The target was a late competence development ComFB family protein from Gammaproteobacteria.

Target sequence: MFQIKNFYEQLVQDYLWKRMEGEREEPWEGFFEDVACLALNRLPCRYVRHTVDLGAHLGDQDFADMESKVAEAVDKAIEQVRTHPRHRD

Starting antibody Fv, with heavy (HC) and light (LC) chains each numbered sequentially: VH: DVQLKQSGPGLVQPSQSLSITCTVSGFSLTIRAIHWVRQSPGKGLEWLGVIWRDGKTYYNAAFISRLTISKDNSKSQVFFKMNSLQANDTGIYYCGRMGSTRYIDYWGQGTSVTVSS VL: DIQMTQTTSSLSASLGDRVTISCRASQDTDFRLNWYQQKPDGTVKLLIYYIFRRHSGVPSRFSGSGSGTDYSLTISNLEQEDIATYFCQQSNSLPYTFGGGTKLEIK

This is the structural model for those sequences.
Amino acid sequence: MFQIKNFYEQLVQDYLWKRMEGEREEPWEGFFEDVACLALNRLPCRYVRHTVDLGAHLGDQDFADMESKVAEAVDKAIEQVRTHPRHRD
Amino acid sequence: DVQLKQSGPGLVQPSQSLSITCTVSGFSLTIRAIHWVRQSPGKGLEWLGVIWRDGKTYYNAAFISRLTISKDNSKSQVFFKMNSLQANDTGIYYCGRMGSTRYIDYWGQGTSVTVSS
Amino acid sequence: DIQMTQTTSSLSASLGDRVTISCRASQDTDFRLNWYQQKPDGTVKLLIYYIFRRHSGVPSRFSGSGSGTDYSLTISNLEQEDIATYFCQQSNSLPYTFGGGTKLEIK
């Protein structure tokens, strides 16, 4: 068994958490999960091993580019989910 | 420029209350949460609690029975009150601003608190 | 709660040295490992977040790394102003928790 992670998952979670101040302000149960899924499906992949040091591979501009993509993807996903709500079960 | 200024040093008698005011500048309390952390000889750095931009609070379970954090956005002030102080509450108390993600990016200068026996 | 352990409480080094400070988490921090510098006067500043990301204005001689739940802060070319106590901290879950600190001294 091995572990790999998509670094965009942490960036999406933290951007959404920051935008919502880390508290639950969901319009309904599953809102954040729906937003995260839509945002991640609009982002490229950045898979790393659990123990890999990303600092050796990412410059400041690379990280800034990733953050900008995350902000755009999450903001669009929030708007989409808010205007087309769906039940989650 | 971002600054967090704390009220001056506190000398507190056992069983009394501690009150600290954190006055912020360079940003609005309506856009950033404020954390509180203390440093004591016995326990090192301990996270005490947070007040979010909407005014909701979350406290470390070890302190929840005696800690109250509140704020006045119009005065740019955050208020920290802890009741029933004992000698082991002696230490330096800090307020700190939540950064763009989950970290504390700017810290107040600290308030030295001595609980005399 | 996630426990953070810095087993080395103090280090002595010479100017110009390369110094590595270690930190271990009791469980996965999901990249949310930060480093703070506390100067002797009590002033605290953020150095590094997301294990390796330098905060604005932090000199490039500071770097962070991690493997599993083991994390390191490295200071290359040690300078006089680097005399401080260094704390790791996890921000994956509340309550946030800190390592015990590593005090760096110049010999």

All structures and binding outcomes were computed, and none was checked by experiment.

The mutant combining HC T101D, LC D28E and LC R53F ranked lower than the starting design. Originally, HC Thr101 lay against target Asp14, LC Asp28 paired with target Lys5, and LC Arg53 met target Asp60 and Phe63. No reliable binding mode emerged. Repulsion between HC Asp101 and target Asp14 was one possible cause.

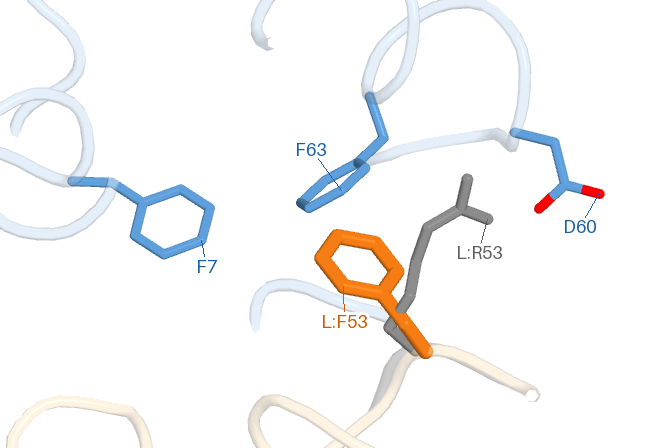
LC R53F is overlaid on the earlier pose near target Phe7, Asp60 and Phe63, with the old side chain gray, the new one orange and target residues blue. The close-ups each come from a single predicted structure, whose polar contacts are dashed; only those that persist from model to model count as bonds in the text.

HC R102Y with LC F31D was predicted to weaken binding. HC Arg102 had formed a salt bridge to target Asp14 and leaned on Trp17, while LC Phe31 nestled among target Lys5, Phe7, Gln10 and Leu54. The mutant could not be placed with confidence, perhaps because it removed a charge pair and put a carboxylate on a partly nonpolar patch.

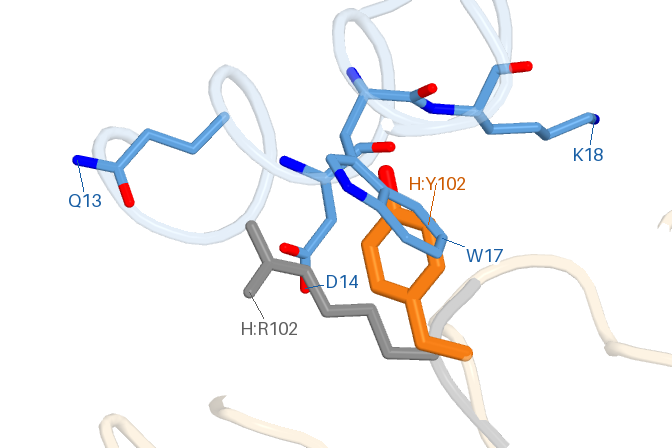
HC R102Y is superposed on the earlier pose beside target Gln13, Asp14, Trp17 and Lys18.

LC Y96W alone was predicted to be harmless, but brought no gain and was not kept. This CDR-L3 tyrosine had only grazed target Trp17, and tryptophan made no lasting contact, suggesting a peripheral position.

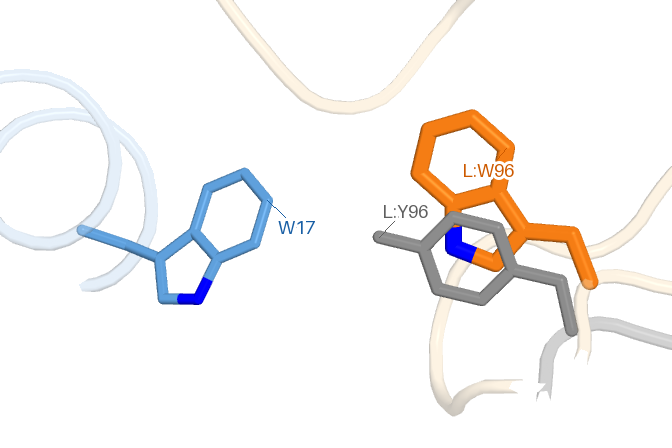
LC Y96W is shown with target Trp17.

Together, HC R32S, W52N and R53Y were expected to hurt. In CDR-H2, Trp52 had covered target Trp17, Gly22 and Glu23. HC Arg53 had formed a salt bridge to target Glu21, which HC Arg32 also brushed. The new pose was uncertain, plausibly through loss of aromatic surface and of positive charge near acidic residues.

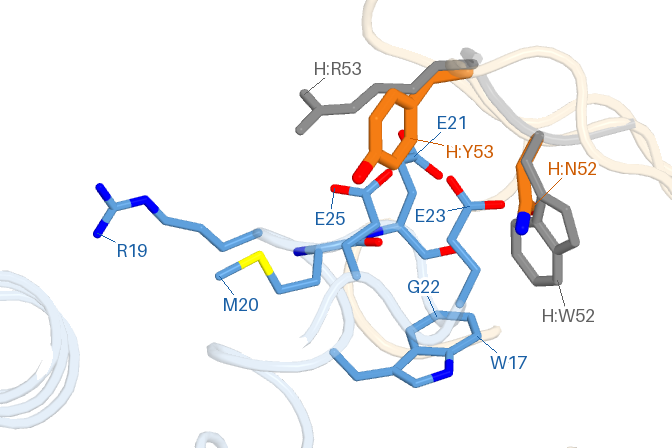
HC R53Y and W52N are laid onto the earlier pose with target Trp17, Glu21, Gly22 and Glu23.

LC Y50N plus R53T, both in CDR-L2, was predicted to diminish binding. LC Tyr50 had rested on target Leu11 and Phe63 and hydrogen-bonded to Asp14, while LC Arg53 reached target Asp60 and Phe63. The shorter polar replacements probably covered this helical surface poorly, although no dependable pose was available to show it.

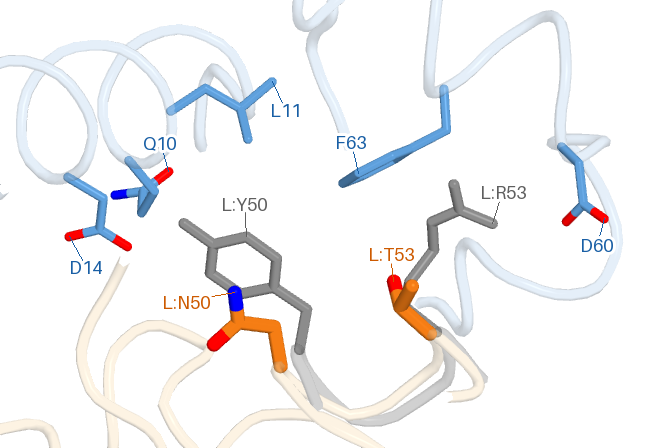
LC Y50N and R53T are overlaid on the earlier pose near target Leu11, Asp14, Asp60 and Phe63.

A mutant carrying HC R32Q, LC F31G and LC R53P ranked about level with the starting design, which remained the current lead. The pose shifted. LC Gly31 gave up the phenylalanine's packing and merely skimmed target Thr51, and LC Pro53 kept target Phe63 but lost Asp60. New contacts from HC Gln32 and Met98 to target Lys18 may have compensated.

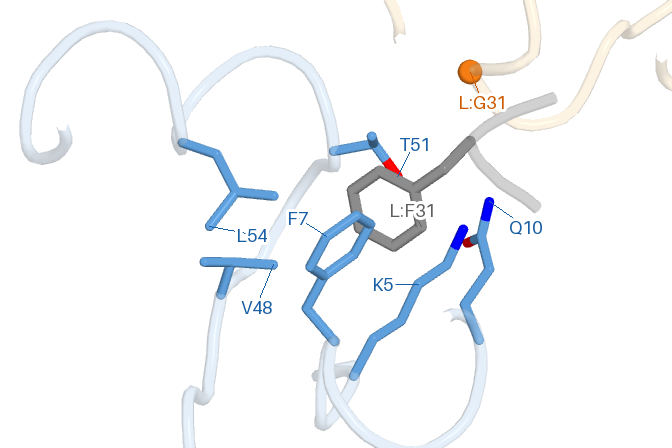
LC F31G appears with target Lys5, Phe7, Gln10, Thr51 and Leu54.

The single CDR-H3 edit HC R102H was predicted to be harmful. The complex no longer had a well-defined arrangement. Histidine, being shorter and mostly neutral, was presumably unable to pair with target Asp14 while lying along Trp17 as arginine had.

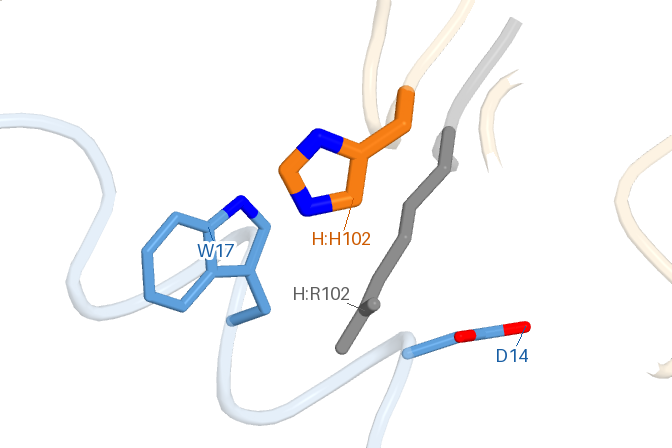
HC R102H is shown with target Asp14 and Trp17.

Pairing HC R102V with LC R32I gave a mutant that ranked lower. Both arginines had formed salt bridges to target Asp14, and LC Arg32 had also hydrogen-bonded to target Gln13. Aliphatic side chains could supply neither interaction, a likely reason that no convincing pose was found.

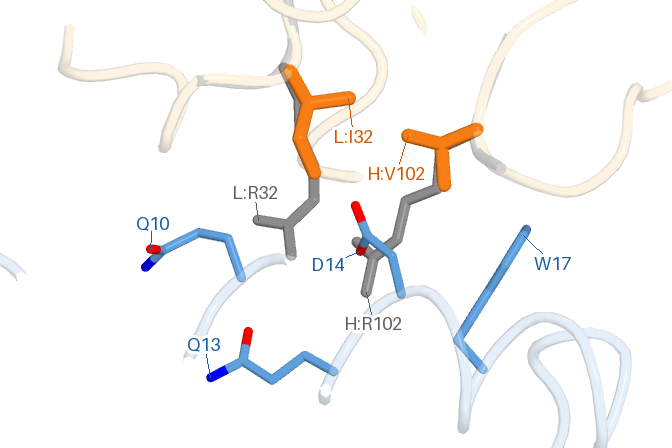
LC R32I and HC R102V are superposed on the earlier pose beside target Gln10, Gln13, Asp14 and Trp17.

HC S100I, HC R102K and LC Y50W were jointly predicted to weaken binding. HC Ser100 had lightly touched target Lys18, and the other positions had both engaged target Asp14. Lysine kept the charge without arginine's flat guanidinium group, while tryptophan added bulk and lacked tyrosine's hydroxyl. With the pose unresolved, no single edit could be blamed.

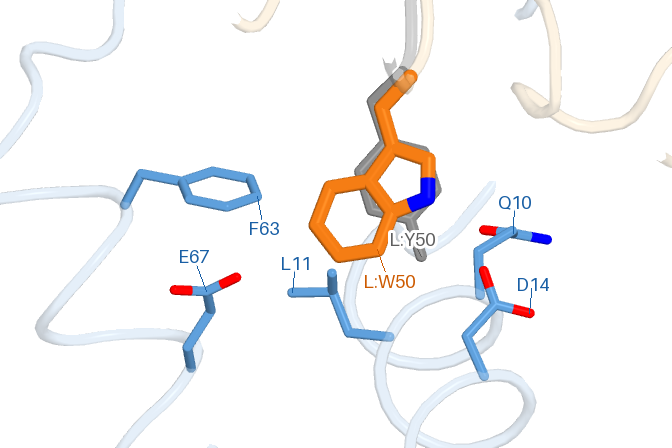
LC Y50W is laid onto the earlier pose near target Leu11, Asp14 and Phe63.

HC Y58S with LC R53V ranked higher and became the current lead. HC position 58 had no stable target contact before or after. LC Val53 lost the salt bridge to target Asp60 but stayed against Phe63, a suitable partner for a nonpolar side chain. Nearby, LC Tyr50 gained packing with target Phe7 and LC Ile51 with target Thr51, while HC Arg53 hydrogen-bonded to the backbone of target Lys18. Closer seating of CDR-L2 may have helped, though neither edit was tested alone.

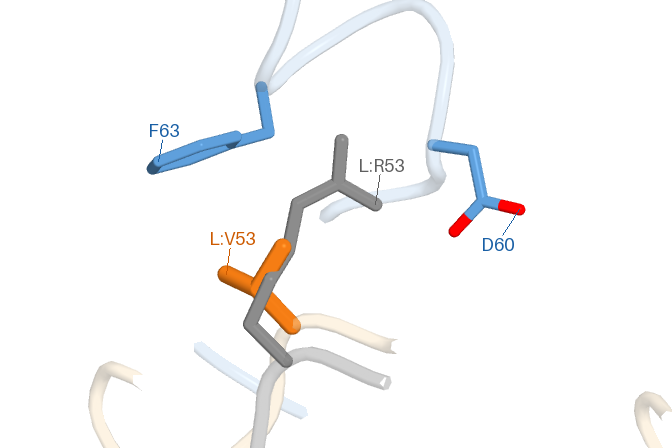
LC R53V appears with target Asp60 and Phe63.

Adding HC R32K and LC N92L left predicted binding essentially unchanged, and the pair was set aside. Neither position held a steady contact in the current lead or the mutant. Elsewhere, a new hydrogen bond from LC Ser67 to the backbone of target Thr51 may have offset losses such as the salt bridge between LC Asp30 and target Lys5.

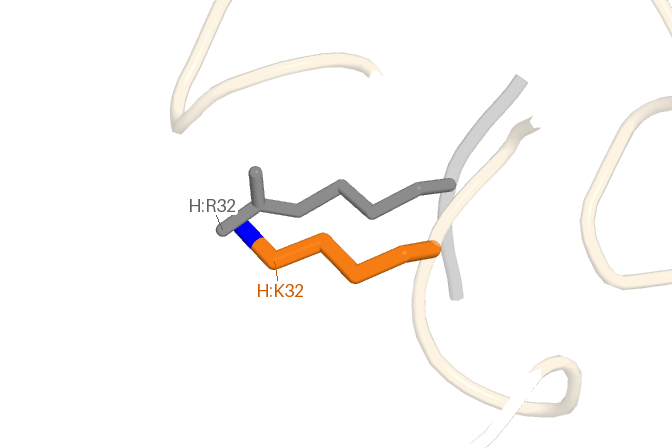
HC R32K is shown with no target residue close enough to draw.

HC W52Q with LC N92L was expected to hurt severely. HC Trp52 had lain against target Trp17 and Glu21, and the mutant found no credible pose. Because LC N92L had been tolerated in the preceding mutant, loss of the large indole ring was the likelier cause.

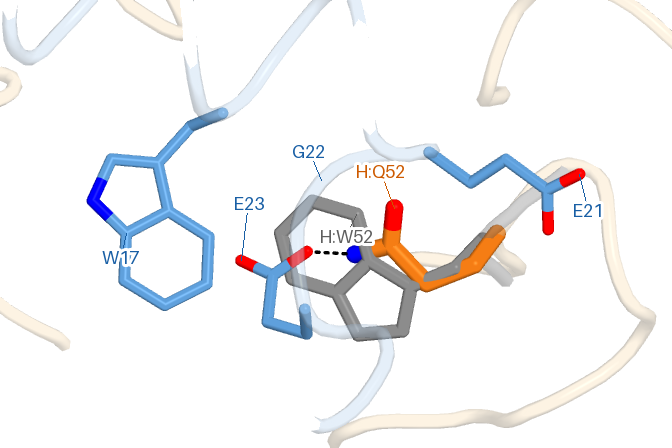
HC W52Q is shown with target Trp17, Glu21, Gly22 and Glu23.

The combination of HC R32K and LC Y96W was predicted to strengthen binding and was carried forward. Each edit had appeared in a neutral mutant, and neither residue touched the target consistently, so direct contacts did not explain the gain. In the framework, LC Gly66 gained a backbone hydrogen bond to target Asp53, and LC Ser67 engaged target Thr51 as LC Phe31 and Ile51 released it.

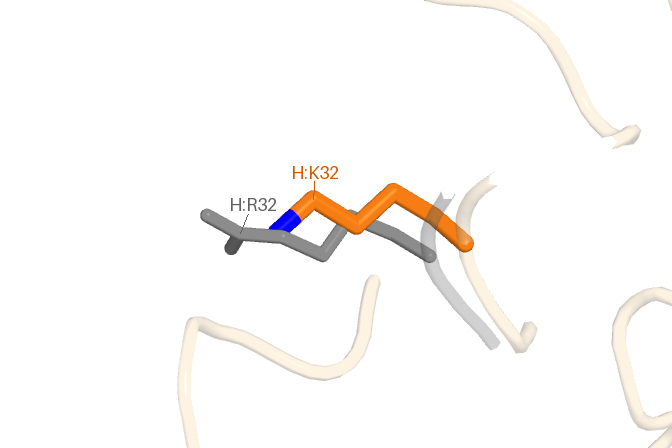
HC R32K appears without target residues, none being within drawing range.

HC Y103S, in CDR-H3, was expected to help and joined the current lead. Neither side chain made a persistent target contact, which suggested an indirect effect through loop shape. HC Lys32 took over the salt bridge to target Glu21 from HC Arg53, and HC Ile31 settled against the same glutamate. HC Arg53 in turn replaced HC Trp52 against target Trp17.

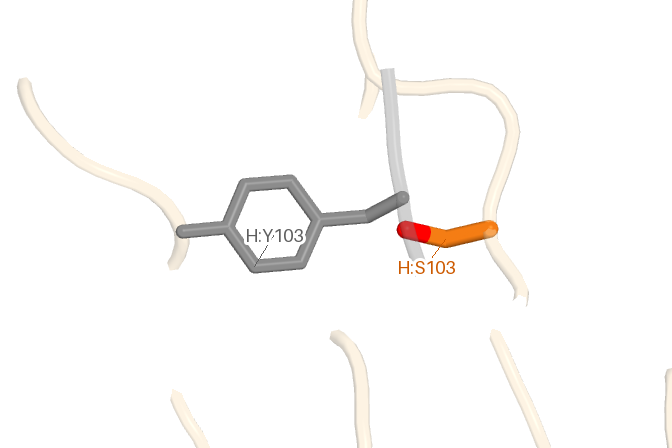
HC Y103S is drawn with no target residue nearby.

HC A33V, R53H and G99A together were predicted to boost binding and were retained. HC His53 touched target Trp17 more lightly than arginine had, HC Val33 just reached that ring, and HC Ala99 made no steady contact. HC Met98 regained packing against target Trp17, so a better nonpolar fit there was plausible, although the contributions could not be separated.

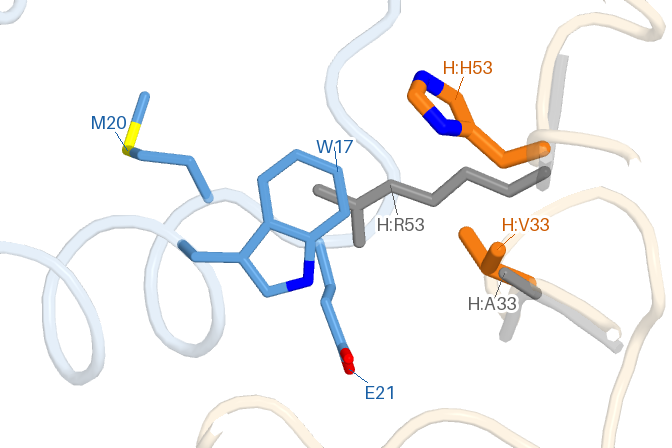
HC R53H and A33V are shown with target Trp17, Met20 and Glu21.

This mutant was the best overall, ranking far higher than the starting design, and its interface was modelled with confidence. It carried HC R32K, A33V, R53H, Y58S, G99A and Y103S, together with LC R53V and Y96W.

Final sequence: VH: DVQLKQSGPGLVQPSQSLSITCTVSGFSLTIKVIHWVRQSPGKGLEWLGVIWHDGKTSYNAAFISRLTISKDNSKSQVFFKMNSLQANDTGIYYCGRMASTRSIDYWGQGTSVTVSS VL: DIQMTQTTSSLSASLGDRVTISCRASQDTDFRLNWYQQKPDGTVKLLIYYIFVRHSGVPSRFSGSGSGTDYSLTISNLEQEDIATYFCQQSNSLPWTFGGGTKLEIK

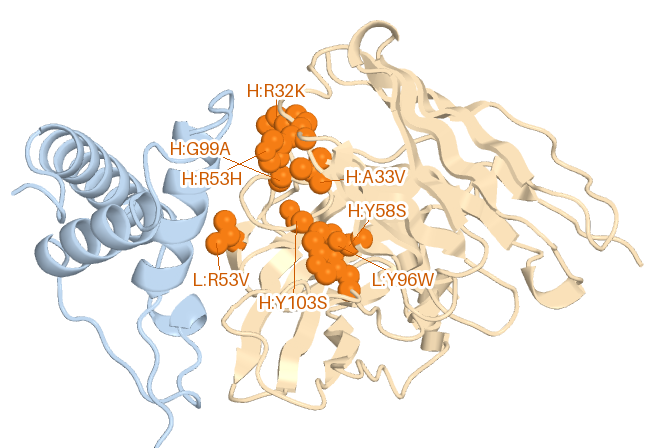
The final complex is shown with the target pale blue, the binder pale orange and side chains that differ from the start as orange spheres.

Overall, the predictions favored aromatic side chains at LC positions 31, 50 and 52 over the target patch formed by Phe7, Leu11, Leu54, Leu58 and Phe63, with compact LC Val53 alongside and nonpolar HC Met98 against target Trp17. They also favored complementary charges: LC Arg32 with target Asp14, LC Asp28 with target Lys5, LC Arg54 with target Asp60, and HC Lys32 with target Glu21. Every mutant that replaced HC Arg102, HC Trp52 or LC Tyr50 ranked lower, although only HC Arg102 was tested alone. That arginine ended up hydrogen-bonded to target Gln13, and HC Trp52 was no longer among the final contacts. The changes to avoid, by these predictions, were removing positive charge or adding negative charge near target Asp14, and trading HC Trp52 or LC Tyr50 for smaller polar side chains.